Fitting a helical minibinder to an Xre/MbcA/ParS-like antitoxin domain

A site that mixes oily side chains with polar loops poses a chemical problem: a binder must cover the nonpolar surface without stranding the amides and backbone groups beside it, which give up their hydrogen bonds to water when buried. The site here belonged to the antitoxin Xre/MbcA/ParS-like toxin-binding domain-containing protein of Ferrimonas marina, and the binder was an 88-residue helical miniprotein. All structures and outcomes below were computed rather than measured, so experiments might tell a different story.

Target sequence: MGMAQQQAAVGVLERWGLPPAKAAEVSQGVAEGALGREQRAALILQIDSHLADLFENPDNRFGFMAMPNHNPFFEGRSPLSVISSGLDEDLEGVARRIATLAGQGSGLW

Starting binder: DEEEKELEDLLHALNKVVEPVKESDGVKEPPEELMQYFIQLIIIIRKLERMRREGGFSEEDKERIDRAIEIIREFRRILEKRMDKHWQ

Backbone model:
Amino acid sequence: MGMAQQQAAVGVLERWGLPPAKAAEVSQGVAEGALGREQRAALILQIDSHLADLFENPDNRFGFMAMPNHNPFFEGRSPLSVISSGLDEDLEGVARRIATLAGQGSGLW
Amino acid sequence: DEEEKELEDLLHALNKVVEPVKESDGVKEPPEELMQYFIQLIIIIRKLERMRREGGFSEEDKERIDRAIEIIREFRRILEKRMDKHWQ
């Protein structure tokens, strides 16, 4: 099962700046979401992996997630604030944009 | 011709990012501005890499693309180092 993976994803959210209780909530997502906890954890870890490809310094990886982003999808919100909704589409949207920057997807920036 | 126009547009966009970075002292810039420039450079390099791989460019234009990629890699590192100072 993905217990270790789920714990790792919560840890990533905390390092991006979420309090522990909020990180646990965001990792699980909202009750009516279609993604399971395992899928959400995989997306969070995927984002972290792509950030590592983009930034040599971990502080810049966490800064990217925490800073306001003025590109169209983010509209001045930080990537972390977007995924904090717990909605699947928000997590998937952030994951897709970061994957595109890392060279893994089609550009929707 | 369409490919050449796209290349010229990307090189122009690259200069628009590089000029303010060259003229500024990174200590005075907000980290959000530095991050925005970094993101723009990454978008440009992904497009240049695709064009280098898939386009029908002359050897002269391939050299221009390769040199632009080198410049982006240099300025990407400069911007990352400037952002590092803000996390202190």

The binder met the target with its second and third helices. Each round made one or two substitutions in the best design so far, called the parent sequence, and compared the variant with it. Substitutions always refer to the binder.

Round 1 combined R50Y, in the second helix, with G55F, in the following loop. Neither original residue had a steady contact with the target. The variant ranked better and became the parent sequence. Tyr50 lay against the target's Leu108, while the binder's new Phe55 found no lasting partner. An aromatic ring covering a leucine was a plausible source of the gain, although the two substitutions were not tested apart.

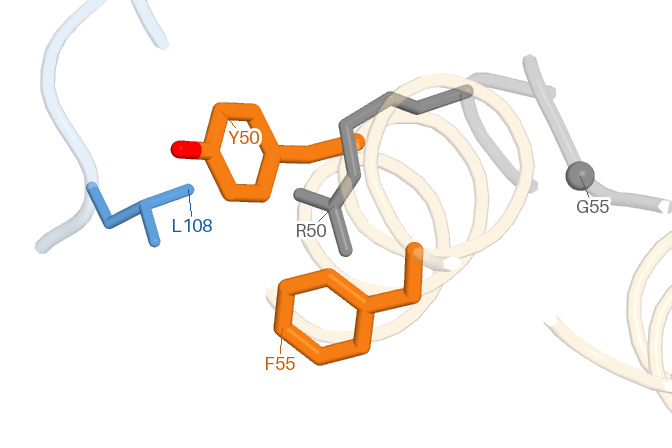
R50Y and G55F with the target's Leu108, with old side chains in gray, new ones in orange and target residues in blue. In every panel, a dashed line is a polar contact in that particular model; the text goes by what most predictions agree on, which may be fewer bonds.

Round 2 paired I42E with D84Y. Ile42, in the second helix, had rested on the target's Leu101, and Asp84, in the third, had hydrogen-bonded to the target's Asn57 and Asn60. The variant was expected to be a far weaker binder, and no reliable bound structure emerged. Placing a charge against a leucine or a bulky ring between two amides could each have been responsible.

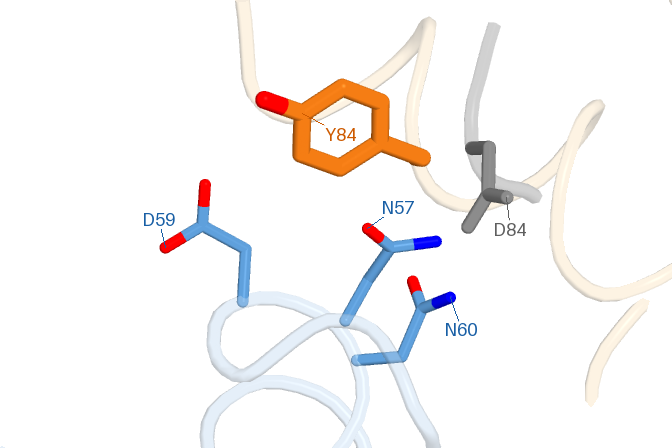
D84Y with the target's Asn57, Asp59 and Asn60.

In round 3, W87Y replaced a third-helix tryptophan that lay across the target's Asp59, Gly63 and Met67 and hydrogen-bonded to Asn60. The substitution was predicted to weaken binding. Tyrosine kept a bond to Asn60 and added one to the backbone of Asp59, but no longer reached Gly63 or Met67. The broad face of the indole was probably worth more than the added polar contact.

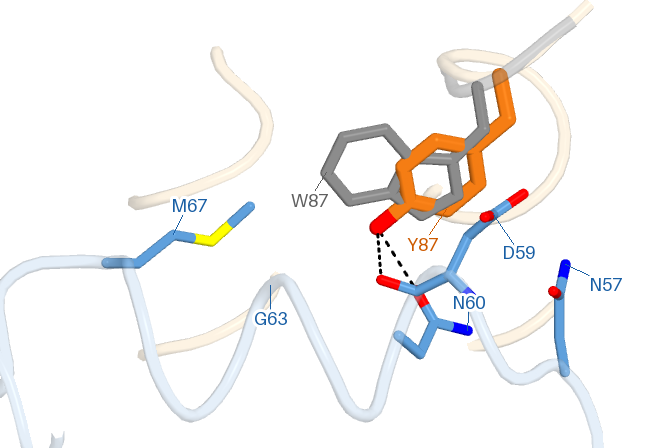
W87Y with the target's Asn57, Asp59, Asn60, Gly63 and Met67.

Round 4 introduced M35R and D84W. The binder's Met35, in the second helix, had nestled among the target's Phe55, Asn60, Phe64 and Met67, while Asp84 bonded to the two asparagines. This design ranked far worse, and the model could not place it with confidence. Arginine would have brought a charge into largely nonpolar surroundings, and tryptophan could not accept hydrogen bonds as aspartate did, so either might have been at fault.

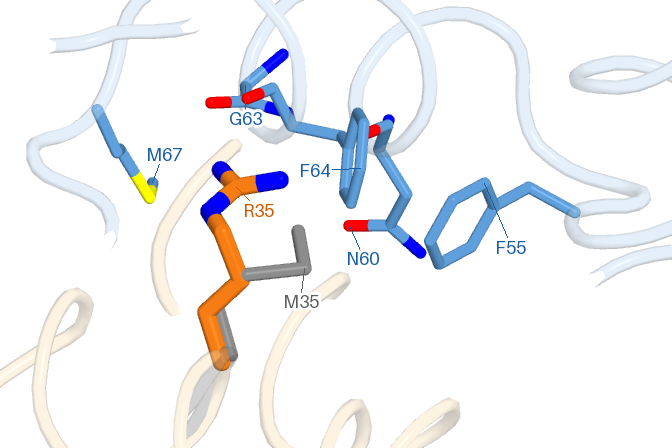
M35R, laid onto the parent's pose, with the target's Phe55, Asn60, Gly63, Phe64 and Met67.

Round 5 tested D84E alone, lengthening the acid that linked the target's Asn57 and Asn60 by one methylene. The variant was expected to be a weaker binder. Glu84 held Asn57 but lost Asn60. The binder's Ile39 and Glu80 picked up contacts, while its Tyr50 left the target's Leu108. Since the charge was unchanged, the result suggested that the reach of aspartate mattered.

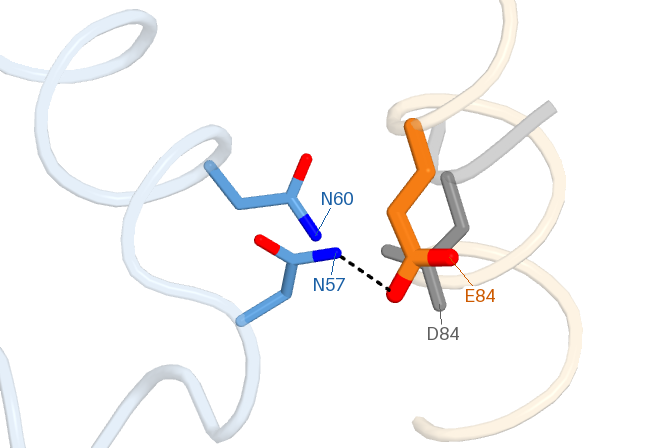
D84E with the target's Asn57 and Asn60.

Round 6 made I43E, at a second-helix position that leaned on the target's Trp109. The design ranked worse. Glutamate still touched Trp109 and formed a hydrogen bond to the target's Asn71, but that bond probably did not repay the cost of stripping water from a carboxylate beside an aromatic ring.

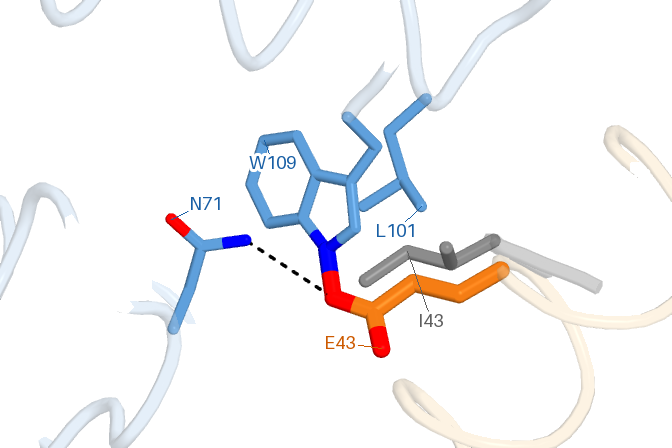
I43E with the target's Asn71, Leu101 and Trp109.

In round 7, I39F enlarged a second-helix residue that sat against the target's Phe64. Binding was predicted to weaken. The ring reached widely, touching the target's Phe64, Asn69, Asn71, Phe74, Leu101 and Trp109, yet the binder's Tyr50 lost Leu108. The extra bulk may have disturbed the seating of the helix, a reminder that touching more residues need not mean fitting better.

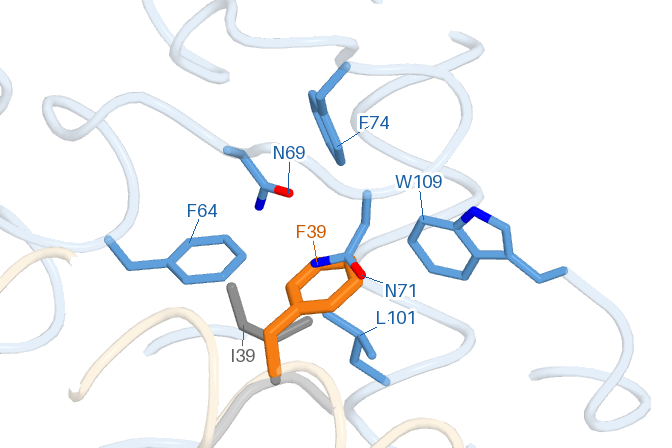
I39F with the target's Phe64, Asn69, Asn71, Phe74, Leu101 and Trp109.

Round 8 made Q36L in the second helix, where glutamine had hydrogen-bonded to the backbone of the target's His70. This single substitution was predicted to weaken binding greatly. Leu36 made no steady contact, the binder's Tyr50 lost Leu108, and its Asp84 lost the bond to Asn60. The binder's Glu80 gained contacts but also came near the like charge of the target's Glu56. The glutamine amide seemed to act as an anchor on the target's loop, a job that a hydrocarbon could not do.

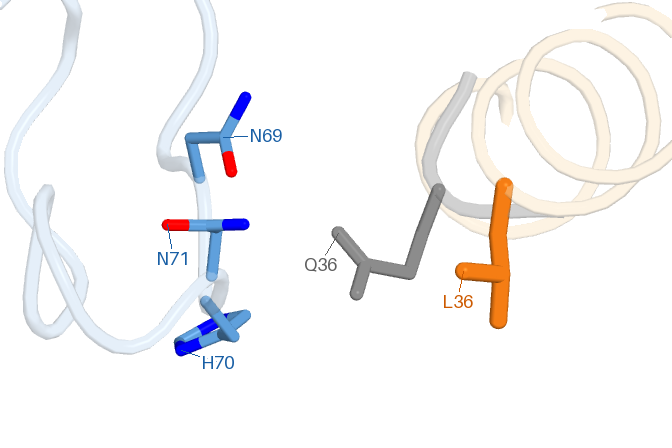
Q36L with the target's Asn69, His70 and Asn71.

Round 9 exchanged one isomer for another with I42L, at the position facing the target's Leu101. The variant was expected to be a stronger binder and became the parent sequence, keeping R50Y and G55F. Leu42 preserved the contact, and the binder's Arg46 now also lay against the target's Thr100 and Gly107, although its Met83 left Asn60. Leucine branches farther from the backbone and favors helices more than isoleucine does, which may have let this stretch settle more closely.

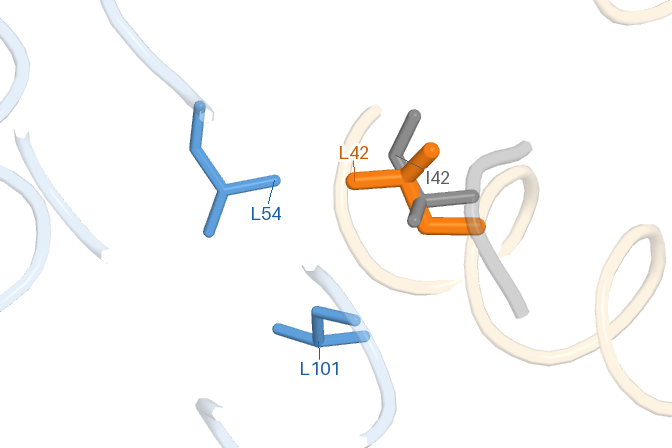
I42L with the target's Leu54 and Leu101.

Round 10 combined E32Q and F38A, both in the second helix. Glu32 had touched the target's Met67, and Phe38 the target's Phe55. The pair ranked far worse. Gln32 still met Met67, but Ala38 had no steady partner, the binder shifted on the target, and its Gln36 lost His70. Removing the aromatic ring seemed the likelier cause, though neither substitution was isolated.

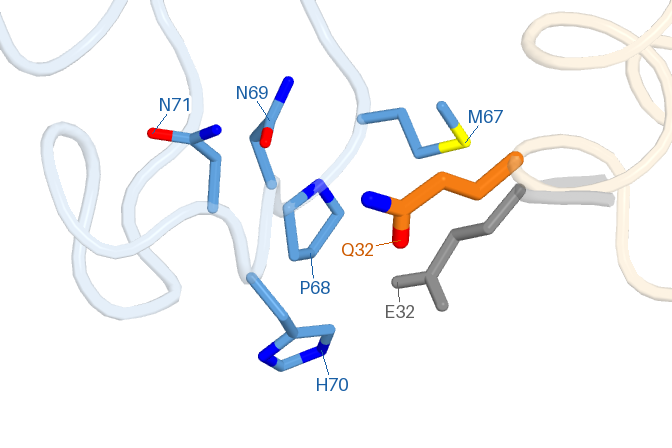
E32Q, with the parent binder laid onto the new pose, beside the target's Met67, Pro68, Asn69, His70 and Asn71.

Round 11 brought F38Q and Y50V, replacing the rings that met the target's Phe55 and Leu108, respectively. A weaker binder was expected. Gln38 remained against Phe55, but Val50 did not hold Leu108, and the binder's Gln36 again parted from His70. A polar amide was probably a poorer partner for phenylalanine, and valine probably too short, but their shares of the loss were unknown.

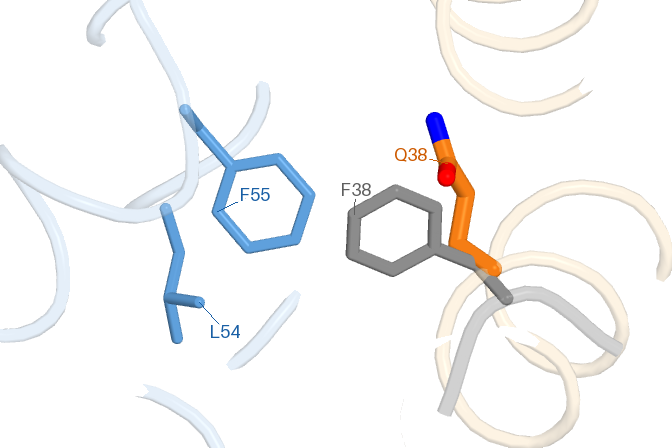
F38Q with the target's Leu54 and Phe55.

Round 12 paired K47N with R76Q. Lys47, in the second helix, had only grazed the target's Gly107, whereas Arg76, in the third, hydrogen-bonded to the backbone of the target's Leu54. The variant ranked worse. Asn47 touched the target's Leu108 and bonded to the backbone of Trp109, Gln76 had no stable contact, and the binder's Arg46 withdrew from Thr100 and Gly107. With gains and losses mixed, the contacts offered no clear explanation.

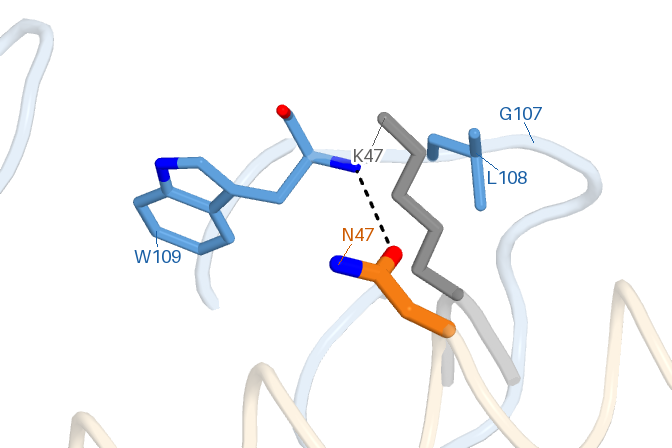
K47N with the target's Gly107, Leu108 and Trp109.

In round 13, M35E and L42T altered the methionine lodged among the target's Phe55, Asn60, Phe64 and Met67, and the leucine on its Leu101. Binding was predicted to be much weaker, and no trustworthy complex was obtained. Both substitutions made nonpolar contact points more polar, so together they probably undermined the hydrophobic center of the interface.

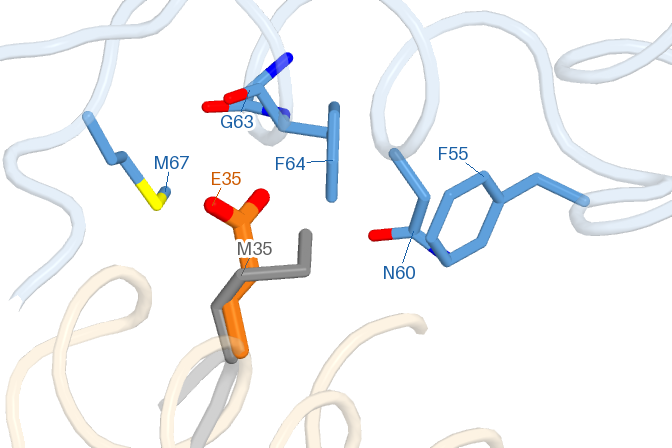
M35E, laid onto the parent's pose, with the target's Phe55, Asn60, Gly63, Phe64 and Met67.

Round 14 changed the same methionine with M35I, and the aspartate bonded to the target's Asn57 and Asn60 with D84N. The design ranked worse. Ile35 kept the target's Phe64 and Met67 but missed Phe55 and Asn60, while residue 84 retained only a backbone hydrogen bond to Asn60. The binder's Glu32 and Gln36 also lost their partners. Even these conservative exchanges may have given up something useful, namely the flexible length of methionine and the charge of aspartate.

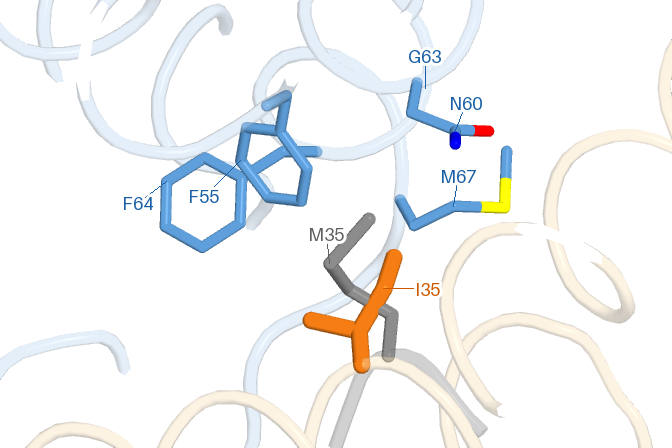
M35I with the target's Phe55, Asn60, Gly63, Phe64 and Met67.

Round 15 joined Q36L to Q40N in the second helix. In this parent sequence, Gln36 bonded to the target's His70 backbone and Asn71, and Gln40 just brushed Asn71. The variant was expected to be a much weaker binder. Neither new residue held on to the target, and the binder's Met35, Ile43 and Arg46 shed contacts too. Because Q36L alone had been very costly in round 8, it likely explained much of this loss.

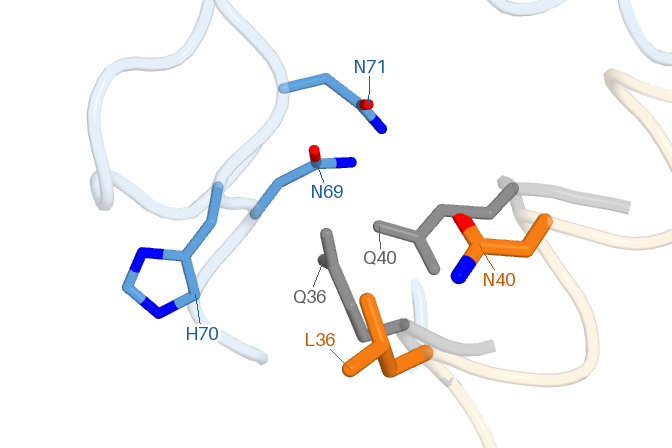
Q36L and Q40N with the target's Asn69, His70 and Asn71.

Round 16 combined E32L, at the glutamate touching the target's Met67, with D84E, at the aspartate bridging its Asn57 and Asn60. The result ranked far worse. Leu32 spread over the target's Met67, Pro68 and His70, but the binder's Gln36 lost its backbone bond to His70, and Glu84 again held only Asn57. The drop exceeded that for D84E alone, hinting that leucine interfered at the loop, although the parent sequence had changed in between.

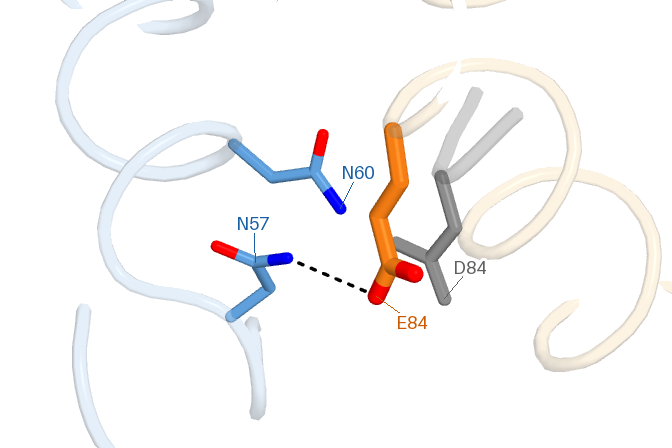
D84E with the target's Asn57 and Asn60.

Round 17 made K47Y and Y50M, where lysine had skimmed the target's Gly107 and tyrosine had covered its Leu108. The substitutions were predicted to weaken binding. Tyr47 took over Leu108 and Met50 had no steady contact, while the binder's Gln36 and Ile43 lost the target's His70 and Asn71, respectively. A ring placed one helical turn earlier may have reached the same leucine only at the expense of the fit nearby.

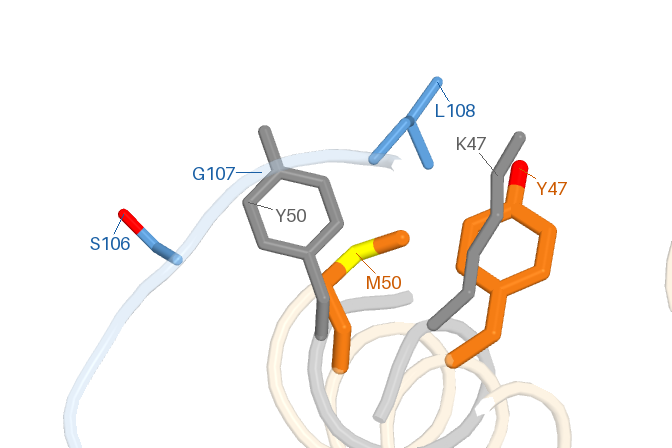
K47Y and Y50M with the target's Ser106, Gly107 and Leu108.

Round 18 paired P31I with R76L. Pro31, near the start of the second helix, had touched the target's Met67, and Arg76 had bonded to the backbone of its Leu54. The variant ranked better and became the parent sequence. Ile31 kept the Met67 contact, whereas Leu76 had no steady partner, so the arginine's hydrogen bond was evidently dispensable in this combination. Isoleucine may have suited the methionine better, but the contacts did not explain the gain or assign it to either substitution.

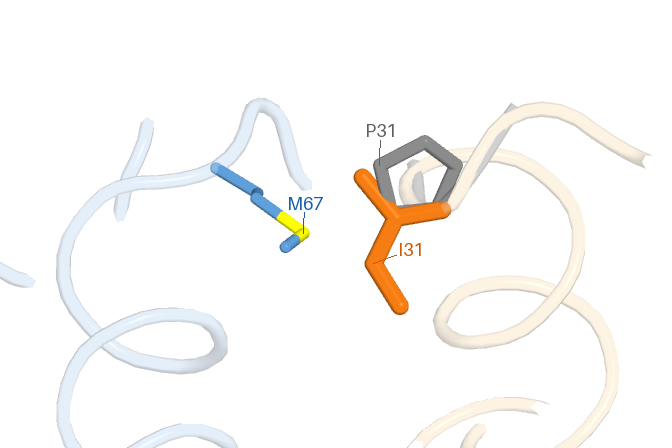
P31I with the target's Met67.

That design was the best overall. It carried P31I, I42L, R50Y, G55F and R76L, ranked far better than the starting binder, and had a confidently predicted interface.

Final binder: DEEEKELEDLLHALNKVVEPVKESDGVKEPIEELMQYFIQLLIIIRKLEYMRREFGFSEEDKERIDRAIEIIREFLRILEKRMDKHWQ

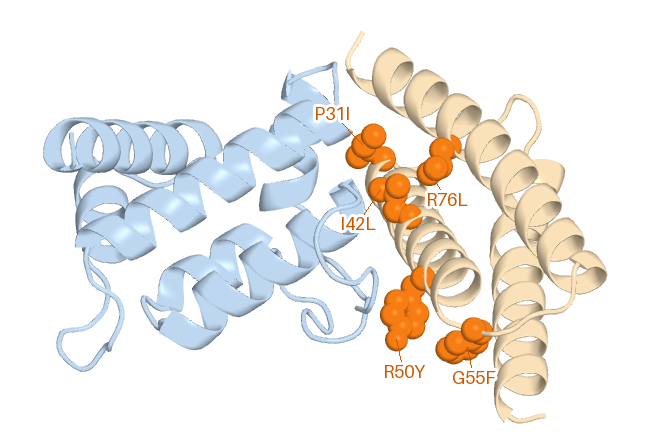
The final complex, with the target in pale blue, the binder in pale orange and side chains that differ from the start as orange spheres.

For this target, the predictions favored a closely fitted nonpolar stripe along the binder's second helix. It comprised flexible Met35 among the target's Phe55, Phe64 and Met67, aromatic Phe38 on the target's Phe55, and medium-sized aliphatic residues at binder positions 39, 42 and 43 against Phe64, Leu101 and Trp109. At its ends, the binder's Ile31 met Met67 and its Tyr50 met Leu108. The support for positions 31, 35, 38 and 50 came only from paired substitutions.

Around that stripe, the predictions favored polar groups of particular length: Gln36 for the target's His70 backbone, Asp84 for its Asn57 and Asn60, and Trp87 for bonding to Asn60 while covering Met67. In the final model, the binder's Arg46 and Arg53 also bonded to the target's backbone, at Thr100 and Leu101 and at Ser106, respectively, though neither was varied. The predictions argued against charges in the nonpolar stripe, a phenyl ring at position 39, leucine at 36, a smaller ring at 87 and a longer side chain at 84, even when such substitutions brought new contacts.